Student: What is the target, and where does the binder sit?

Tutor: It is a PepSY-like beta-lactamase inhibitor from Flavobacteriaceae, possibly just one domain. The site is the exposed edge of a strand near its C-terminus, plus neighbouring loops. All structures and binding outcomes here are computed, not measured.

Student: The target sequence is MNNRILNTIIFFLIINVNCFSQSEYPFYEQLAFNFYKDTILEIYPVERKIIVFKSLNYDSGEEIYYVPSDCLKTKLPNYGKNIEKLEYSKYWMRFEDMRLELDLTNVDKKKFKIRKFNRGNFPKLFVHYPKVYENRIFVIVHEKYQNSGKYYTVELNKAGEIIDWCQSKYETVTLH

The starting design, a 70-residue minibinder, is MSKSLTVKRIESDNGIVYYLFIEGPTVVDTPEELLAEVKAFFARQGKNLDKIKPVSDLKKLEREVAAALR

The predicted pose of the binder on its target:
């Protein structure tokens, strides 16, 4: 009995060490999406089904320069004026191959339309690359309309626990 | 060089930030700074927006820029 228990403990330790050493980071985008689906939507529901994509969309231009942090309990220094000075983490660079997919098996299909790639009409949901500033980790969950939208800035610790979040609303114009 | 300028106005409980996307992001905190950047962008194209006053609302800004450039 003691030898079987010890062997089982050693086996679980070996498995856990291997799983832990395979990735330096949790899948922050999935964790932020789950938090949006399970918590944020109950507070701020959408009026129409929102399209969500299995393939993460990393081609969102301005959102690679921006962390809307003013509404967080601890905002970034010089919010908005630090965008050009933020160094993107090595995490951002490692996802350029675009092979990551969200697990959408448990989403409410009354609220979400599921697609593989960015196609269809607004509103669309994008989960952007995690951004890092001074060891703080942020994921933007982005409800996008044609010329407006909402940002949900989700702050996580390194272990992937949600430690803060907030909403920003935006609109855009193009001047010709 | 781009002939158009995209402006994004982001609002939260703690304030408003404006993003201007010209060859890279420029970020400003006030309607006065926003207008100065917009004026500079069009002045580089030989276009004069001197009569426009600062506004926080982007649709009003868009209308005033369009009117000034007619």
């Amino acid at each position: 009995m003691n030898n079987r228990i010890l062997n089982t403990i050693i086996f679980f330790l070996i498995i856990n060490v291997n799983c832990f050493s395979q990735s330096e980071y949790p899948f922050y985008e999935q964790l932020a999406f789950n938090f949006y689906k399970d918590t944020i939507l109950e507070i701020y529901p959408v009026e129409r089904k929102i399209i969500v994509f299995k393939s993460l969309n990393y081609d969102s231009g301005e959102e690679i320069y921006y962390v809307p942090s003013d509404c967080l309990k601890t905002k970034l220094p010089n919010y908005g004026k630090n965008i050009e000075k933020l160094e993107y983490s090595k995490y951002w660079m490692r996802f350029e191959d675009m092979r990551l997919e969200l697990d959408l098996t448990n989403v409410d299909k009354k609220k979400f339309k599921i697609r593989k790639f960015n196609r269809g009409n607004f509103p669309k949901l994008f989960v952007h690359y995690p951004k890092v500033y001074e060891n703080r980790i942020f994921v933007i969950v982005h409800e996008k309309y044609q010329n407006s939208g909402k940002y949900y800035t989700v702050e996580l610790n390194k272990a992937g626990e949600i430690i803060d979040w907030c909403q920003s609303k935006y609109e855009t114009v193009t001047l010709h | 060089m781009s002939k158009s300028l995209t402006v994004k106005r982001i609002e939260s409980d703690n304030g408003i930030v404006y993003y201007l996307f010209i060859e890279g992001p420029t970020v400003v905190d006030t309607p006065e700074e926003l207008l100065a950047e917009v004026k500079a962008f069009f002045a580089r194209q030989g276009k004069n927006l001197d009569k426009i006053k600062p506004v926080s609302d982007l649709k009003k800004l868009e209308r005033e820029v369009a009117a000034a450039l007619r």

The first trial makes Asp29→Ser, Phe42→Met and Lys59→Glu in the binder. Loop residue Asp29 forms a salt bridge with target Lys81. From the helices, Phe42 rests on target Leu175 and His176, and Lys59 grazes Val173. Does predicted binding improve?

Tutor: No, it declines. Ser29 has no steady partner, Met42 keeps only Leu175, and Glu59 still grazes Val173. Losing the charge pair or the aromatic ring could be responsible.

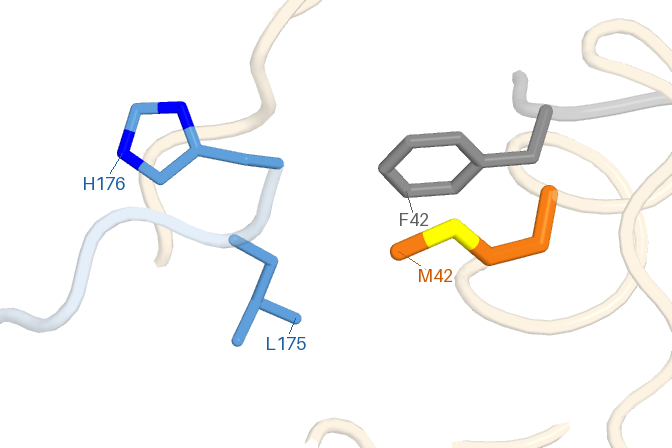
Phe42→Met beside target Leu175 and His176, with the old side chain gray, the new orange and target residues blue. These views use one predicted model apiece and draw its polar contacts as dashes; only those that persist from model to model count as bonds in the text.

Student: Back on the starting design, how do Leu5→Ile and Val38→Trp affect recognition? Both original side chains touch target Leu175, from the first strand and first helix respectively.

Tutor: Predicted recognition suffers greatly. Ile5 keeps its backbone hydrogen bond to Leu175 but loses the packing. Trp38 touches Leu175, while binder Phe42 loses target His176. The branched isoleucine or bulky tryptophan may disturb this snug cluster.

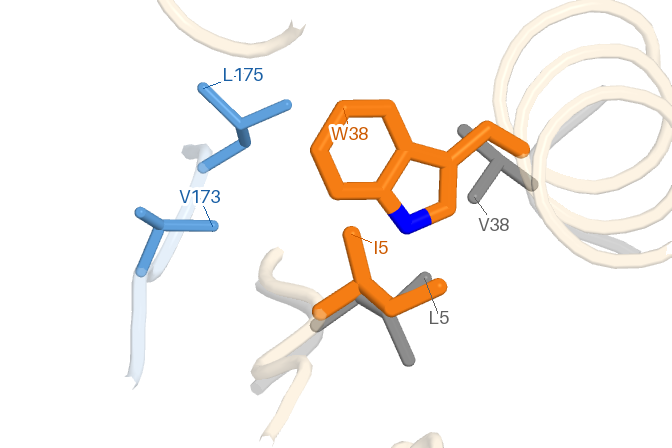
Leu5→Ile and Val38→Trp near target Val173 and Leu175.

Student: Binder Lys8 forms salt bridges with target Glu62 and Glu63, hydrogen-bonds to Tyr151, and lies on Tyr170 and Thr172. What is Lys8→Trp likely to do to binding?

Tutor: Likely enhance it, and this becomes the current lead. Trp8 gives up the polar bonds and lies against target Glu63, Tyr170 and Thr172. Its broad ring probably covers that surface better. Binder Ser12 and Asp13 also gain hydrogen bonds to target Ser168 and Gln167.

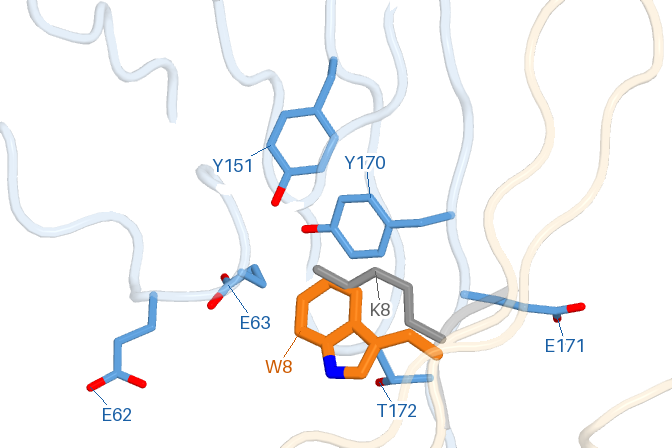
Lys8→Trp among target Glu62, Glu63, Tyr151, Tyr170 and Thr172.

Student: Next come Leu5→Phe, Tyr18→Glu and Leu58→Tyr. Leu5's backbone bonds to target Leu175. Tyr18, in the second strand, touches target Pro68 and Gly80 and hydrogen-bonds to Asp70. Leu58, in the second helix, rests on target Glu171, Thr172 and Val173. Is this variant weaker than the current lead?

Tutor: Yes, far weaker by prediction, with no reliable docking. The added rings may crowd the strand edge, or the glutamate may repel target Asp70.

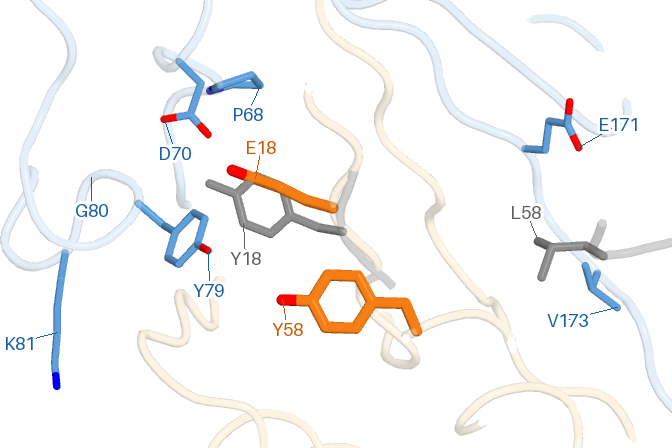
Tyr18→Glu and Leu58→Tyr with target Pro68, Asp70, Gly80, Glu171 and Val173.

Student: Binder Thr6 hydrogen-bonds to target Thr174, and Leu61 brushes target Leu175. Which way does affinity move with Thr6→Val and Leu61→Asn?

Tutor: Sharply downward in the prediction, and the binder's placement becomes uncertain. Valine lacks the bonding hydroxyl, while asparagine puts a polar group into a hydrophobic cluster. Either could matter.

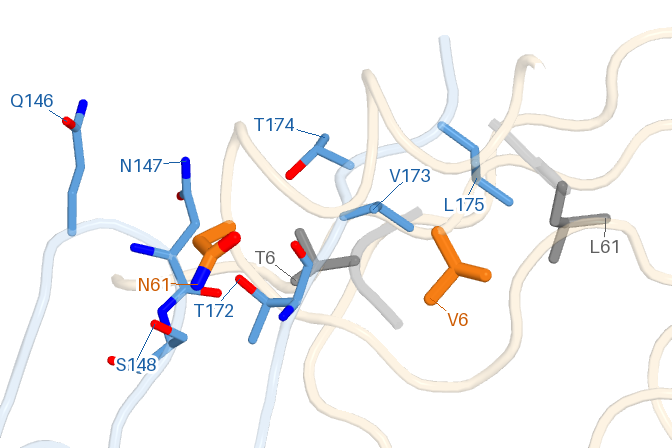
Thr6→Val and Leu61→Asn, overlaid on the earlier pose, near target Thr174 and Leu175.

Student: The backbones of binder Arg9 and Glu11 pair with target Glu171 and Lys169, and Leu20 leans on target Tyr66. Do Arg9→Gln, Glu11→Asp and Leu20→Asp improve on the current lead?

Tutor: No, predicted binding declines. Both backbone pairings survive and Asp11 touches Lys169, but Asp20 is perhaps too short to hold Tyr66. Binder Ser12 and Asp13 also lose their recently gained hydrogen bonds.

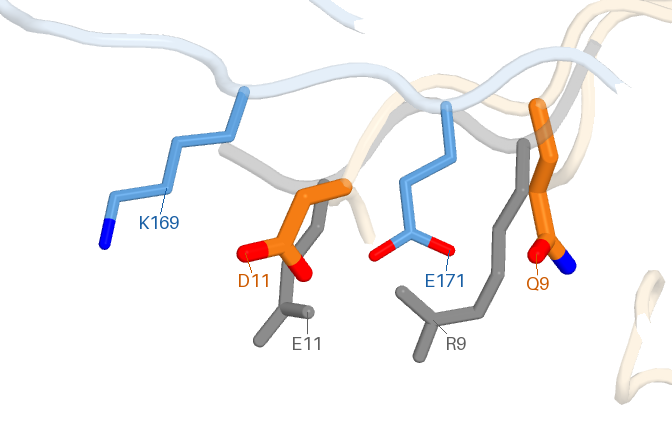
Arg9→Gln and Glu11→Asp opposite target Glu171 and Lys169.

Student: Binder Leu69, ending the second helix, scarcely reaches target His176. What does Leu69→Gln do to recognition?

Tutor: It looks essentially the same in the prediction, so the current lead stays. Gln69 hydrogen-bonds to the His176 backbone, but such an exposed bond probably gains little over bonding to water.

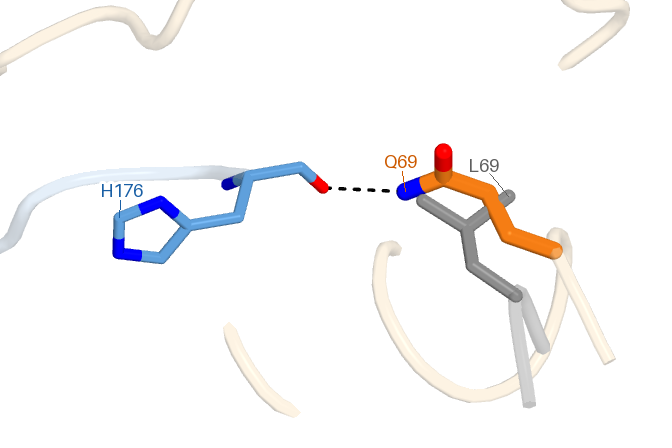
Leu69→Gln beside target His176.

Student: In that helix, binder Glu62 lies across target Val173 and Leu175. What is Glu62→Gly likely to do?

Tutor: Likely diminish binding. Gly62 hardly reaches either residue. Glutamate's carbon stem presumably supplies useful packing, and glycine may also loosen the helix.

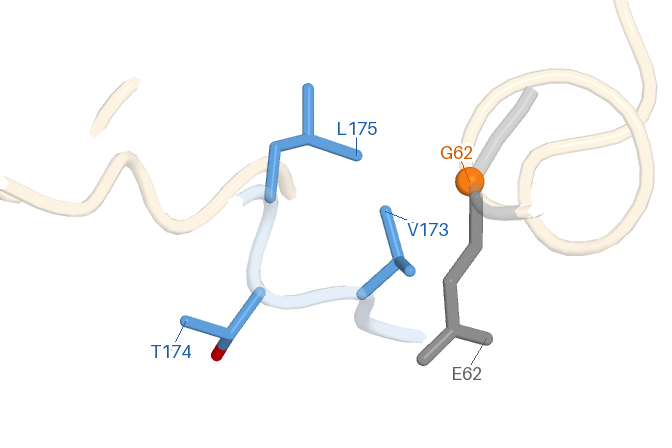
Glu62→Gly facing target Val173, Thr174 and Leu175.

Student: Binder Leu58 and Glu62 together cover target Glu171 to Val173, plus Leu175. Does Leu58→Tyr with Glu62→Asp bind more poorly?

Tutor: Yes, it is predicted to bind far more poorly, without a dependable pose. Both variants carrying Tyr58 fare this way, suggesting limited room, though neither isolates it. Aspartate also shortens the stem at 62.

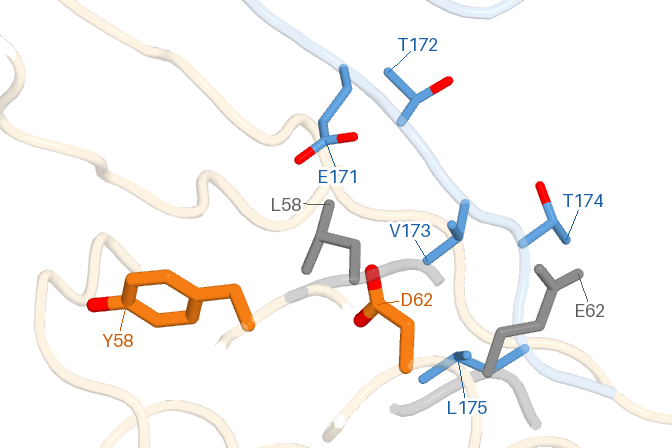
Leu58→Tyr and Glu62→Asp, overlaid on the earlier pose, along target Glu171 to Leu175.

Student: Binder Leu20 and Pro25, in the second and third strands, both touch target Tyr66. Where does affinity go with Leu20→Glu and Pro25→Ile?

Tutor: Upward, by prediction, making this the current lead. Glu20 both packs against Tyr66 and hydrogen-bonds to it, as binder Tyr18 now does too. Ile25 has a backbone hydrogen bond to target Lys81. Glutamate may have the reach aspartate lacks, but the two mutations share the credit.

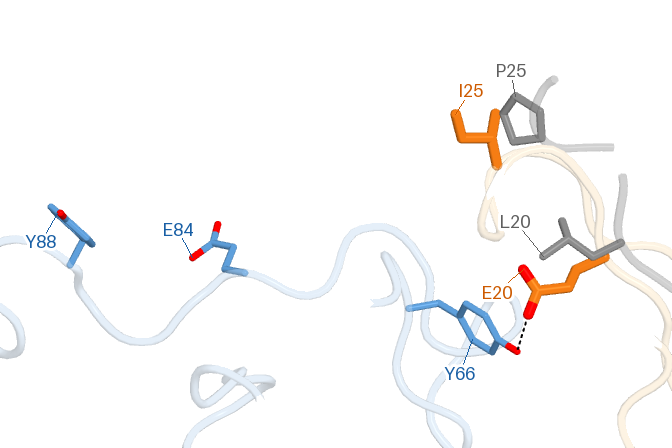
Leu20→Glu and Pro25→Ile with target Tyr66, Glu84 and Tyr88.

Student: Binder Val7 pairs with target Val173 through its backbone and touches Leu175, while Arg9 pairs with target Glu171. Do Val7→Ala and Arg9→Lys improve binding?

Tutor: No, it is predicted to decline. The pairings hold, but Ala7 misses Leu175, and binder Tyr18 and Ile25 lose their hydrogen bonds to the target. The smaller side chain plausibly leaves a gap, although Lys9 may contribute.

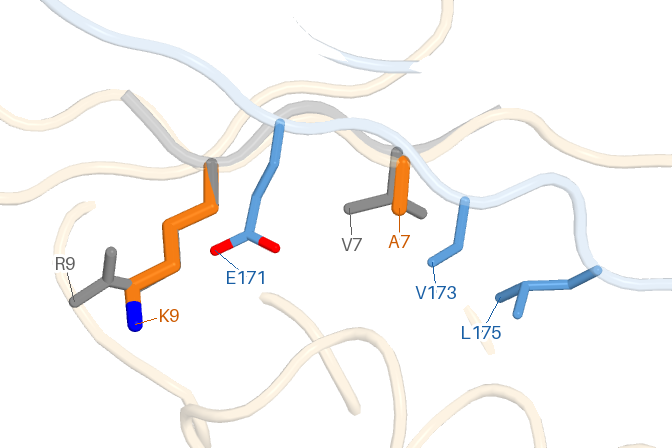
Val7→Ala and Arg9→Lys beside target Glu171, Val173 and Leu175.

Student: How do Ile10→Val, Ser12→Thr and Val27→Ile affect recognition? Ile10 only skims target Tyr66 and Ser168 to Tyr170, Ser12 touches target Cys71, and Val27 touches target Tyr79.

Tutor: Predicted recognition improves, and all three enter the current lead. Val10 settles on Tyr170, Thr12 keeps Cys71, and Ile27 spans Tyr66, Tyr79 and Lys81. Binder Glu23 also pairs its backbone with target Tyr65. These small size changes seem to refine the fit collectively.

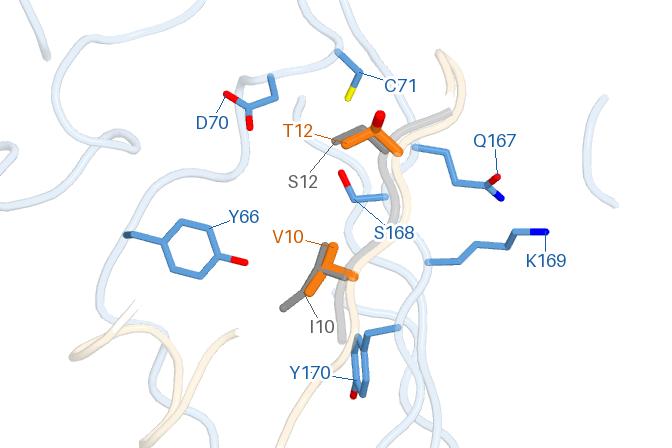
Ile10→Val and Ser12→Thr near target Tyr66, Cys71 and Tyr170.

Student: Binder Val10 rests on target Tyr170, Tyr18 packs and bonds with target Tyr66, and loop residue Gly24 grazes target Tyr65, Tyr66 and Lys81. What are Val10→Thr, Tyr18→Glu and Gly24→Gln likely to do?

Tutor: Likely diminish binding greatly. Thr10 only brushes Tyr170, Gln24 finds no lasting contact, and Glu18 sits near the similarly negative target Asp70. Binder Glu20 also loses its hydrogen bond to Tyr66. Repulsion would fit both variants carrying Glu18, though each has other mutations.

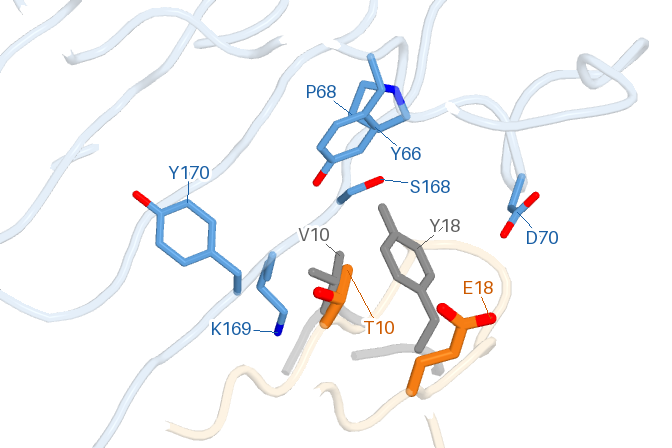
Val10→Thr and Tyr18→Glu with target Tyr66, Asp70 and Tyr170.

Student: Binder Val7 and Glu62 each contact target Val173 and Leu175. Is Val7→Thr with Glu62→Ile weaker than the current lead?

Tutor: Yes, much weaker in the prediction, with no trustworthy bound arrangement. Threonine may bury a hydroxyl among hydrophobic groups, and branched isoleucine may fit the helix poorly.

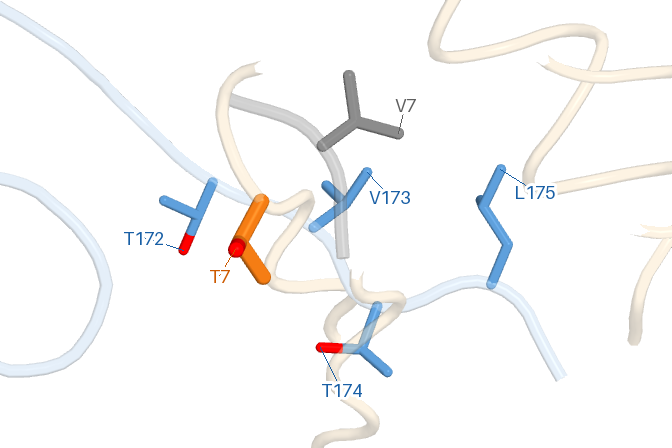
Val7→Thr, overlaid on the earlier pose, beside target Val173 and Leu175.

Student: Binder Trp8 lies on target Tyr170 and Thr172. Which way does Trp8→Arg move affinity?

Tutor: Predicted affinity stays about level, so Trp8 remains. Arg8 keeps both contacts and adds a salt bridge to target Glu62 and a hydrogen bond to Tyr151, but approaches the positive Lys144. These effects may cancel. Its flat end might also cover the surface as tryptophan does, which lysine cannot.

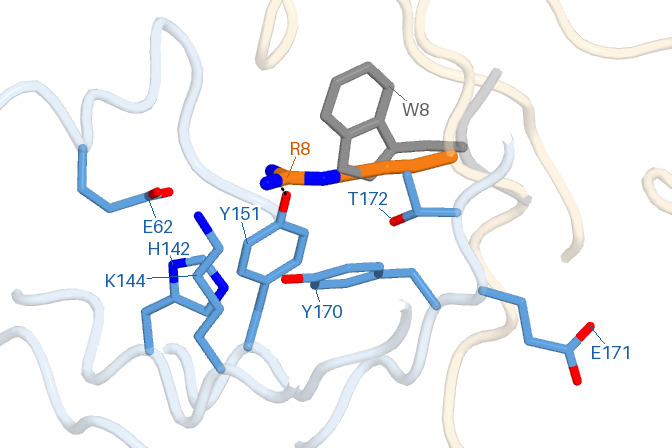
Trp8→Arg among target Glu62, Lys144, Tyr151, Tyr170 and Thr172.

Student: Which design is best overall?

Tutor: The one carrying Lys8→Trp, Ile10→Val, Ser12→Thr, Leu20→Glu, Pro25→Ile and Val27→Ile. It is predicted to bind far better than the start, with a confidently modelled interface.

Its sequence is MSKSLTVWRVETDNGIVYYEFIEGITIVDTPEELLAEVKAFFARQGKNLDKIKPVSDLKKLEREVAAALR

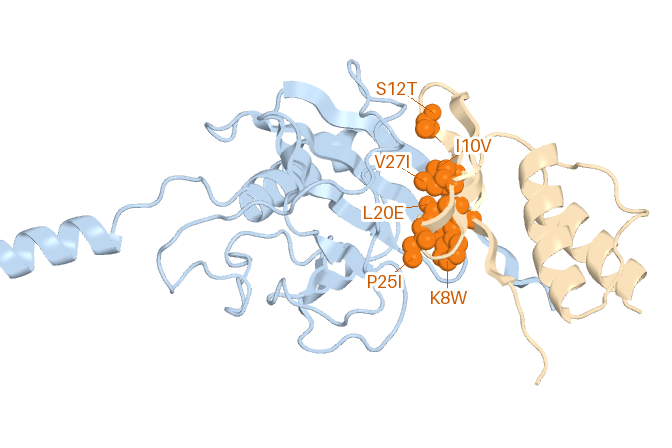
The final complex, with the target pale blue, the binder pale orange and side chains that differ from the start as orange spheres.

Student: So what does this target want from a binder?

Tutor: The predictions favor a strand whose backbone, from binder Leu5 to Asp13, pairs with the target from Leu175 back to Gln167. Along it, they favor threonine at 6 for target Thr174, tryptophan or arginine at 8, and a compact hydrophobic residue at 10 for target Tyr170.

Around target Val173 and Leu175, they favor close packing from binder Leu5, Val7, Val38, Phe42, Leu58, Leu61 and the stem of Glu62. On the target's loops, they favor binder Tyr18 and Glu20 bonding to Tyr66, with isoleucines at 25 and 27 against Tyr65, Tyr66 and Tyr79.

They disfavor removing the side chain at binder position 62. Less certainly, since these mutations come in groups, they disfavor extra bulk at 5, 38 or 58, small or polar replacements at 7 and 61, and negative charge at 18 beside target Asp70.